# Mutating an antibody Fv against the phenylalanine--tRNA ligase B5 domain

The target is the B5 domain of the phenylalanine--tRNA ligase beta subunit from *Haemophilus ducreyi*.

Target sequence: PKQPIIRLRRTKLDSVIGHYIEDRLVTDILVRLGLNVTCENDGWIATVPSWRFDLEIEEDLIEEIARIYGYNRIPN

Starting Fv, with VH and VL each numbered sequentially: VH: QITLKESGPTLVKPTQTLTLTCTVSGFSPTRNYDNWIRQPPGKALEWLGVIYYNGKKLYNAAFMSRLTITKDNSKNQVVLTMNNMDPVDTATYYCARAVRRPGRFSLQYWGQGTLVTVSS VL: DIQMTQSPSSLSASVGDRVTITCKASQDIILKLAWYQQKPGKAPKLLIYDASRRHTGVPDRFSGSGYGTDFTFTISSLQPEDIATYFCQQAFTNKATFGQGTKLEIK

Co-folded model of the target and the binder:
Amino acid sequence: PKQPIIRLRRTKLDSVIGHYIEDRLVTDILVRLGLNVTCENDGWIATVPSWRFDLEIEEDLIEEIARIYGYNRIPN
Amino acid sequence: QITLKESGPTLVKPTQTLTLTCTVSGFSPTRNYDNWIRQPPGKALEWLGVIYYNGKKLYNAAFMSRLTITKDNSKNQVVLTMNNMDPVDTATYYCARAVRRPGRFSLQYWGQGTLVTVSS
Amino acid sequence: DIQMTQSPSSLSASVGDRVTITCKASQDIILKLAWYQQKPGKAPKLLIYDASRRHTGVPDRFSGSGYGTDFTFTISSLQPEDIATYFCQQAFTNKATFGQGTKLEIK
């Protein structure tokens, strides 16, 4: 298939980040990355657009979330 | 340390097909994204297309009808083919590699470039 | 497709000056912006990725900032070896789209 589907688990995200990020913020970050996102009880299902073929596995999404979340948290 | 080098003809006649080869040597991450970019003399960089390590590719829409990018992972070569060359296509052609880190689609590794002149 | 607009197109400054170049994206690219230096006759060299992070070996005088659509590149104290053309590039998609460049000269 041309558009990969990646399942992002809440538990894996929390474990790697070491910090809880509320569902709405995680979803917002993923949507802003151009992904088509479905929110589930224990995670997210993300459909990857053709211009982001570099996003192939769960860890790719976590890296993007961590970078964007960390950048937004820099004190003013 | 990876090195990229463009090779191919430096002079092409109008209507001819240009074929350039980018040879990659040295250690590089498996997940890589190889780009062709050109720069007409004194002008801005113009992205032509990208091919992924797994063969997926995307082209600049302005060049889609005459552009083909292929990759031979066993030889570490990326090949640009551009049909129906015209004098306006005179430019320095670069291959450039992006890898997963740092900053996906940021172009960390560049070849030295090769000037291709299109004239009679 | 995403358009990148740089300003100014050319700039003259003295050694020691602070130099600022801006880049505007036609749509939100979050922090996915890179800056390159290209010296005459040479390939571009990555300086900044993810808007503000210096690539390995890049001197501290080079910095970047910005988020969303508006981005700034700064050389805090211009050196003679910084004569070059500087390009921004959106790294939001796999279509590497470049700004038109800013030619920097020493007066």

All structures and effects on binding here are computed, and none has been tested by experiment.

## VH Tyr52 to Trp

Relative to the parent sequence, this mutant is predicted to do essentially nothing to binding. Both aromatic side chains rest against target Phe53, and the larger indole finds no additional partner. Tyr52 stays.

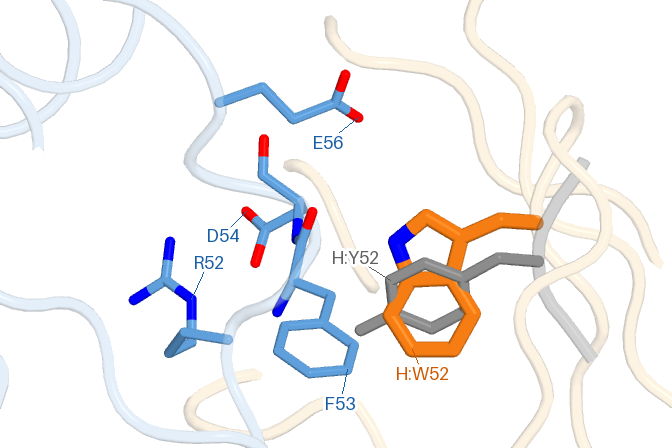
VH Tyr52 (gray) to Trp (orange), with target Arg52, Phe53, Asp54 and Glu56 in blue. The close-ups each come from a single predicted structure, whose polar contacts are dashed; the text follows the consensus of the predictions, so the two can differ.

## VH Val99 to Tyr

The mutation is expected to leave binding as it is. Neither valine nor tyrosine at this CDR-H3 position makes steady contact with the target, and the parent sequence is kept.

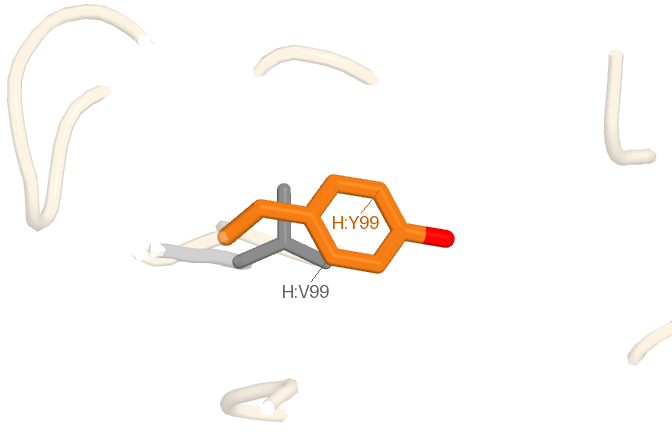
VH Val99 to Tyr, with no target residue close enough to draw.

## VH Arg104 to Gly

In this mutant, the binder's modeled hold on the target is about the same. Arg104 forms salt bridges with target Asp54, Asp60, Glu63 and Glu64, whereas glycine only grazes Asp54. The bridges may be worth less than they appear, since arginine must shed water and sit near the positive target Arg52 to make them. Arg104 stays.

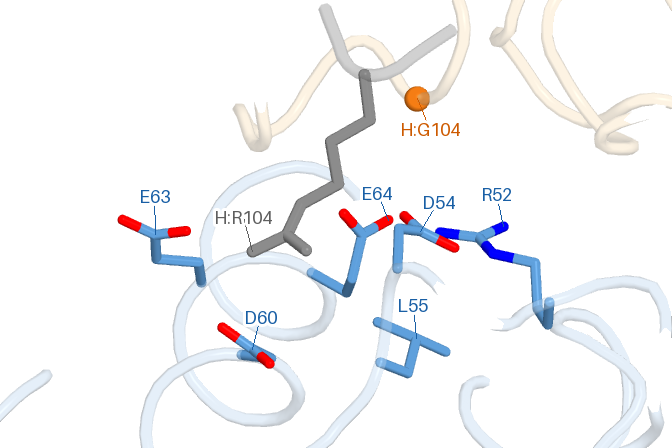
VH Arg104 to Gly, near target Arg52, Asp54, Asp60, Glu63 and Glu64.

## VH Arg104 to Tyr

Compared with the parent sequence, this mutant does little to predicted binding. The salt bridges give way to a ring lying against target Glu64 and Arg67. Trading charge for packing brings no evident advantage, so the mutation is dropped.

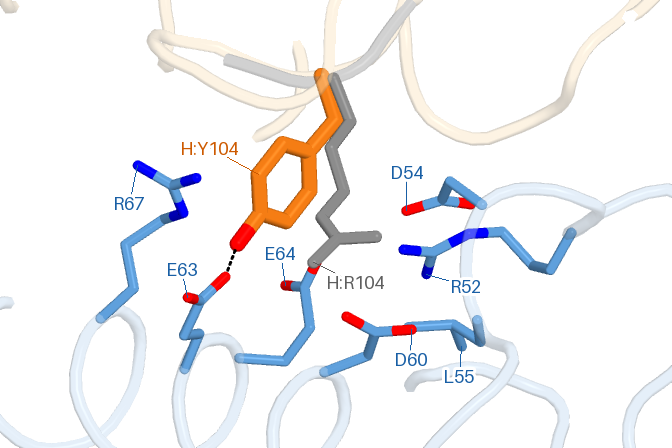
VH Arg104 to Tyr, near target Asp54, Asp60, Glu64 and Arg67.

## VH Arg104 to Trp

Tryptophan leaves computed binding about where it is. It hydrogen-bonds to target Asp54 and spreads over Leu55 and the acidic residues that arginine bridged. With such different side chains faring alike, position 104 seems permissive in this parent sequence, which remains unchanged.

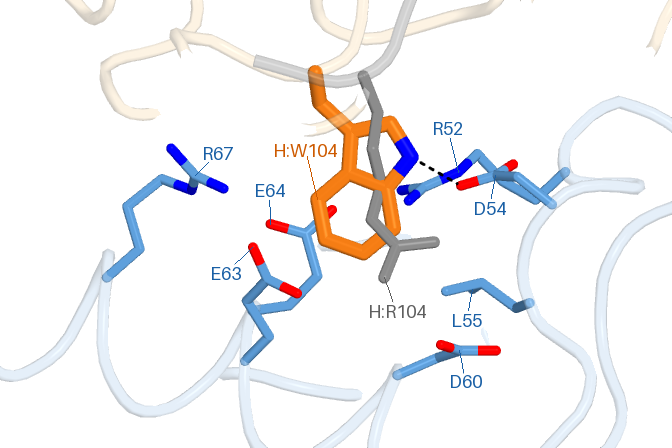
VH Arg104 to Trp, near target Asp54, Leu55, Asp60, Glu63 and Glu64.

## VH Asn54 to Asp

The binder's predicted hold is essentially unchanged. Asparagine only brushes target Glu56, and aspartate puts a negative charge beside that carboxylate. The contact may be too marginal for the repulsion to matter. Asn54 stays.

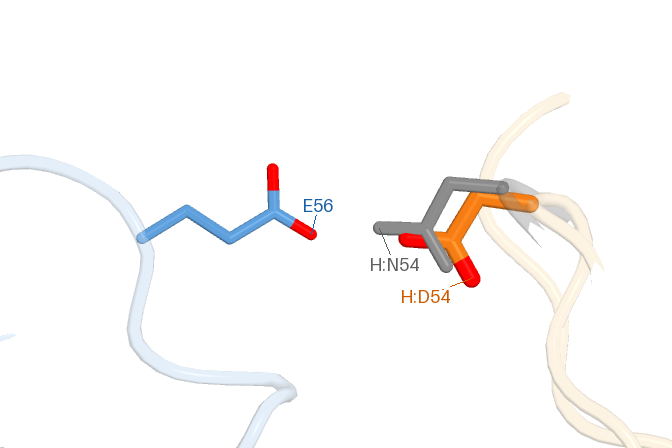
VH Asn54 to Asp, beside target Glu56.

## VL Phe92 to Tyr

Relative to the parent sequence, this mutant improves predicted binding. Phenylalanine in CDR-L3 leans on target Leu33. Tyrosine keeps that contact, also lies against target Arg32, and hydrogen-bonds to the backbone of Arg32 and Gly34. In this setting, the hydroxyl plausibly helps by reaching polar backbone atoms without disturbing the ring's packing. The mutant becomes the parent sequence.

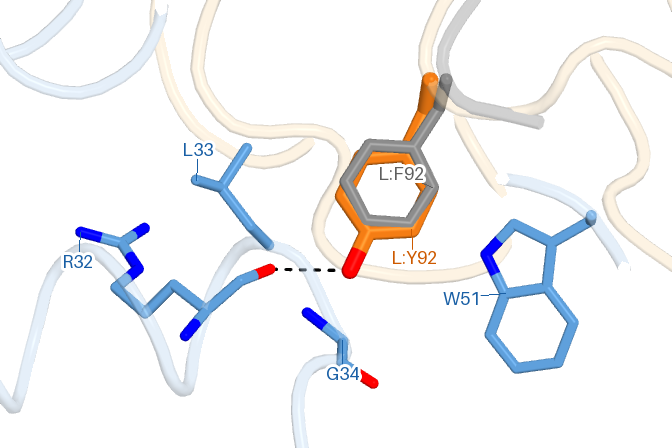
VL Phe92 to Tyr, with target Arg32, Leu33, Gly34 and Trp51.

## VH Tyr33 to Arg and VL Asp28 to Arg

Together, these mutations are predicted to weaken binding greatly. In the parent sequence, VH Tyr33 touches target Asp54, and VL Asp28 forms a salt bridge with target Arg32. The mutant cannot be placed reliably on the target, so its contacts are unknown. Reversing the charge facing Arg32 could be costly, as could losing the ring, but neither mutation is isolated. Both are discarded.

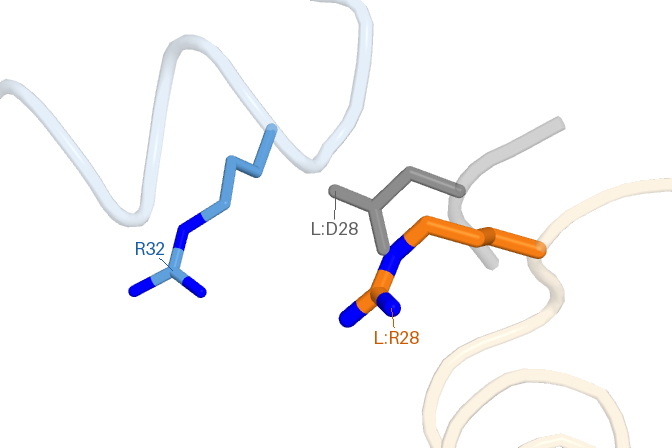
VL Asp28 to Arg, beside target Arg32.

## VL Leu31 to Ile

In this mutant, the modeled hold on the target hardly shifts. Leucine contacts target Tyr71, while isoleucine also reaches Arg67 and Ile68. Touching more residues with the same hydrophobic bulk brings no clear benefit, and Leu31 stays.

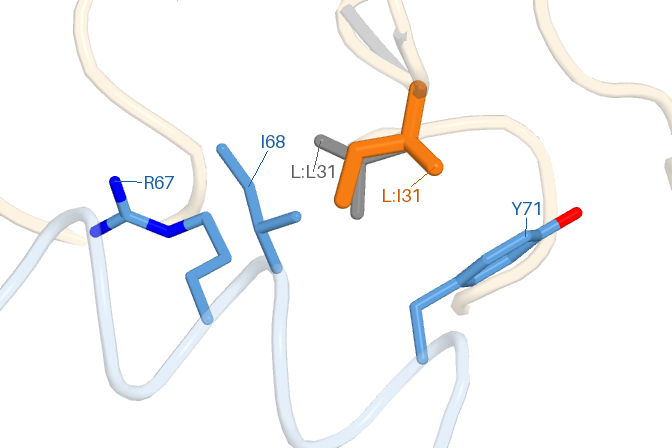
VL Leu31 to Ile, with target Arg67, Ile68 and Tyr71.

## VL Tyr92 to Gly

Against the parent sequence, this mutant sharply reduces predicted binding. Glycine removes the ring that meets target Arg32 and Leu33, along with its hydroxyl, and the modeled complex is too uncertain to interpret. Lost packing and a more flexible CDR-L3 are both plausible causes. Tyr92 stays.

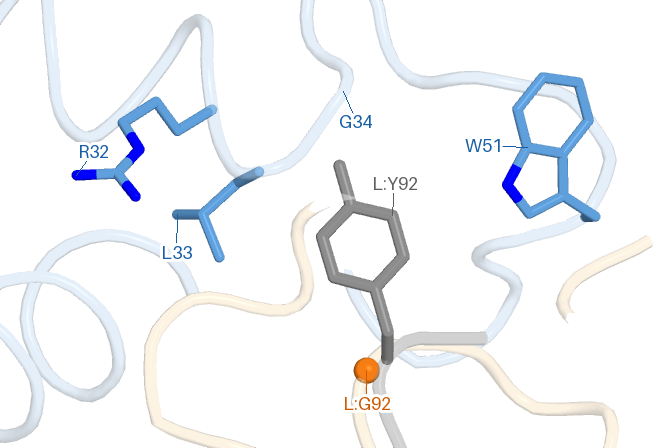
VL Tyr92 to Gly, with target Arg32, Leu33, Gly34 and Trp51.

## VH Val99 to Tyr and VH Phe105 to Leu

This pair is predicted to strengthen binding greatly. Position 99 still has no lasting contact with the target, and Leu105 sits against target Arg52 and Asp54 just as phenylalanine did. The gains appear elsewhere: VH Arg31 forms a salt bridge with target Glu56, and VL Asn94 hydrogen-bonds to the backbone of target Arg52 and Phe53.

Perhaps the smaller leucine lets neighboring loops settle. Tyr99 alone made little difference earlier, but Leu105 has not been tried alone, so the effect may need both. Both enter the parent sequence.

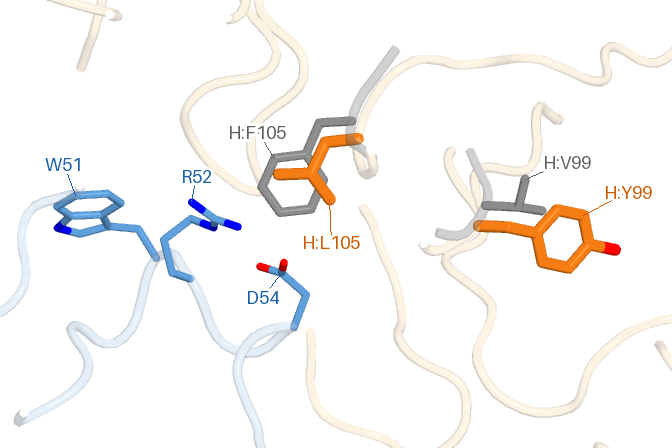
VH Phe105 to Leu and VH Val99 to Tyr, with target Trp51, Arg52 and Asp54.

## VH Tyr52 to Phe and VH Arg104 to Lys

In this mutant, the binder's predicted hold is weaker. VH Tyr52 by now hydrogen-bonds to target Glu56, and phenylalanine loses that bond while staying against Phe53 and Asp54. Lysine keeps the salt bridges to target Asp54 and Asp60 but loses those to Glu63 and Glu64. Either loss, or their sum, could be responsible. Neither mutation is kept.

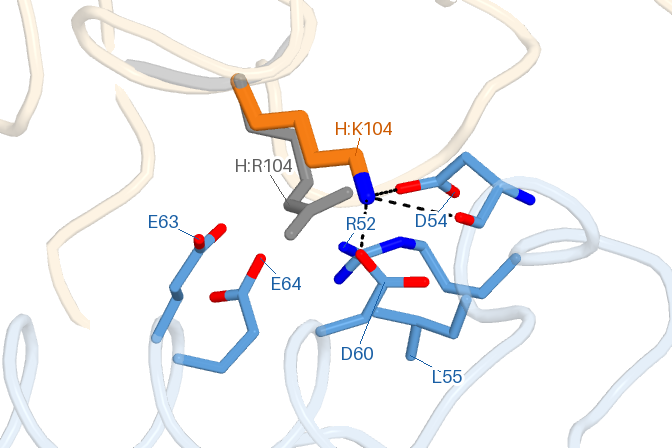
VH Arg104 to Lys, near target Arg52, Asp54, Asp60, Glu63 and Glu64.

## VH Tyr52 to Phe and VL Tyr92 to Phe

Relative to the parent sequence, this mutant does essentially nothing to computed binding. The hydrogen bonds to target Glu56 and the Arg32 backbone disappear, but VH Phe52 still meets target Phe53 and Asp54, and VL Phe92 still meets target Leu33 and Trp51.

The rings seem to matter more than their hydroxyls here, so the earlier benefit of VL Tyr92 may depend on context. The result also points to Lys104, alone or with Phe52, as the problem in the previous mutant. Both tyrosines stay.

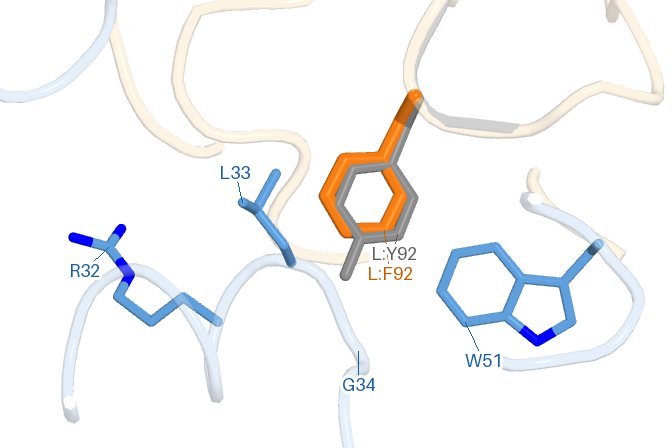
VL Tyr92 to Phe, with target Arg32, Leu33, Gly34 and Trp51.

## VL Thr93 to Leu

This mutation is expected to weaken binding severely. Both residues lie against target Trp51, so the contacts alone do not explain the drop. A bulkier, wholly nonpolar side chain may fit poorly where CDR-L3 approaches the target backbone. The parent sequence is kept.

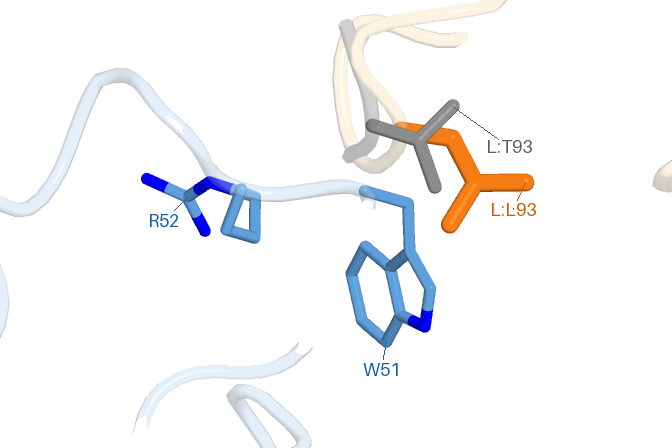
VL Thr93 to Leu, beside target Trp51 and Arg52.

## VH Arg101 to Lys

The binder's modeled hold is about unchanged. Lysine preserves the salt bridge with target Glu63, while neighboring VH Arg100 switches from target Asp60 to Glu59. This acidic surface seems to accept either positive side chain. Arg101 stays.

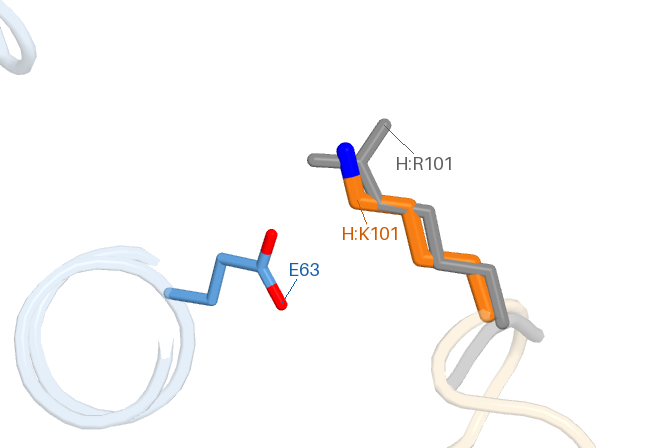
VH Arg101 to Lys, beside target Glu63.

## VL Thr93 to Ser

Compared with the parent sequence, this mutant improves predicted binding. Serine touches target Trp51 as threonine does, so no new contact accounts for the gain. The order of serine, then threonine, then leucine suggests that space here is tight. Ser93 is carried forward.

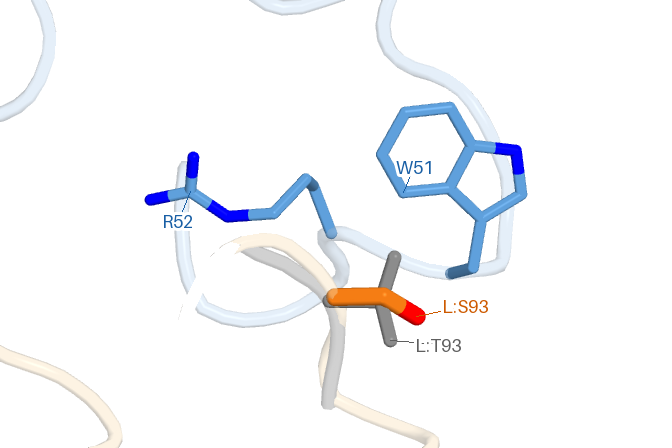
VL Thr93 to Ser, beside target Trp51 and Arg52.

## The final design and what the target wants

The best design carries VH Val99 to Tyr, VH Phe105 to Leu, VL Phe92 to Tyr and VL Thr93 to Ser. It is predicted to bind far better than the starting Fv, and its interface is modeled with confidence.

Final sequence: VH: QITLKESGPTLVKPTQTLTLTCTVSGFSPTRNYDNWIRQPPGKALEWLGVIYYNGKKLYNAAFMSRLTITKDNSKNQVVLTMNNMDPVDTATYYCARAYRRPGRLSLQYWGQGTLVTVSS VL: DIQMTQSPSSLSASVGDRVTITCKASQDIILKLAWYQQKPGKAPKLLIYDASRRHTGVPDRFSGSGYGTDFTFTISSLQPEDIATYFCQQAYSNKATFGQGTKLEIK

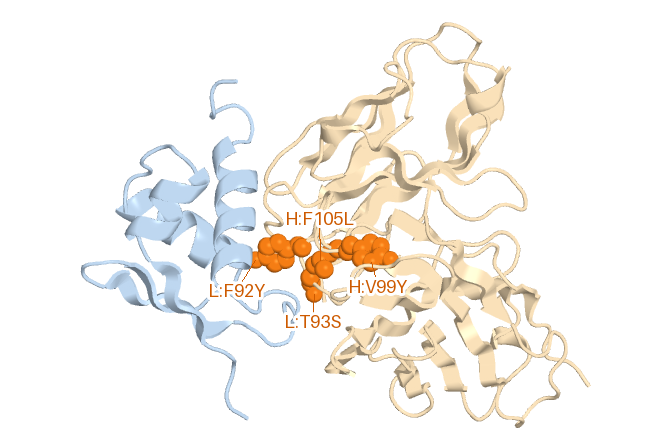
The final complex, with the target in pale blue, the binder in pale orange and the mutated side chains as orange spheres.

The predictions favor a closely fitted CDR-L3. VL 92 suits an aromatic ring against target Leu33, with tyrosine matching or beating phenylalanine, and VL 93 suits a small serine beside target Trp51. Next to them, VL Asn94, never varied, hydrogen-bonds along the backbone of target Trp51 to Phe53.

In VH, the predictions favor Tyr99 together with Leu105, and accept different aromatic rings at position 52 against target Phe53. VH arginines 31, 100, 101 and 104 face the target's acidic surface, although the early tolerance at 104 shows that a residue rich in salt bridges can be replaceable.

The predictions argue against glycine at VL 92, leucine at VL 93, arginines at both VH 33 and VL 28, and VH Phe52 combined with VH Lys104.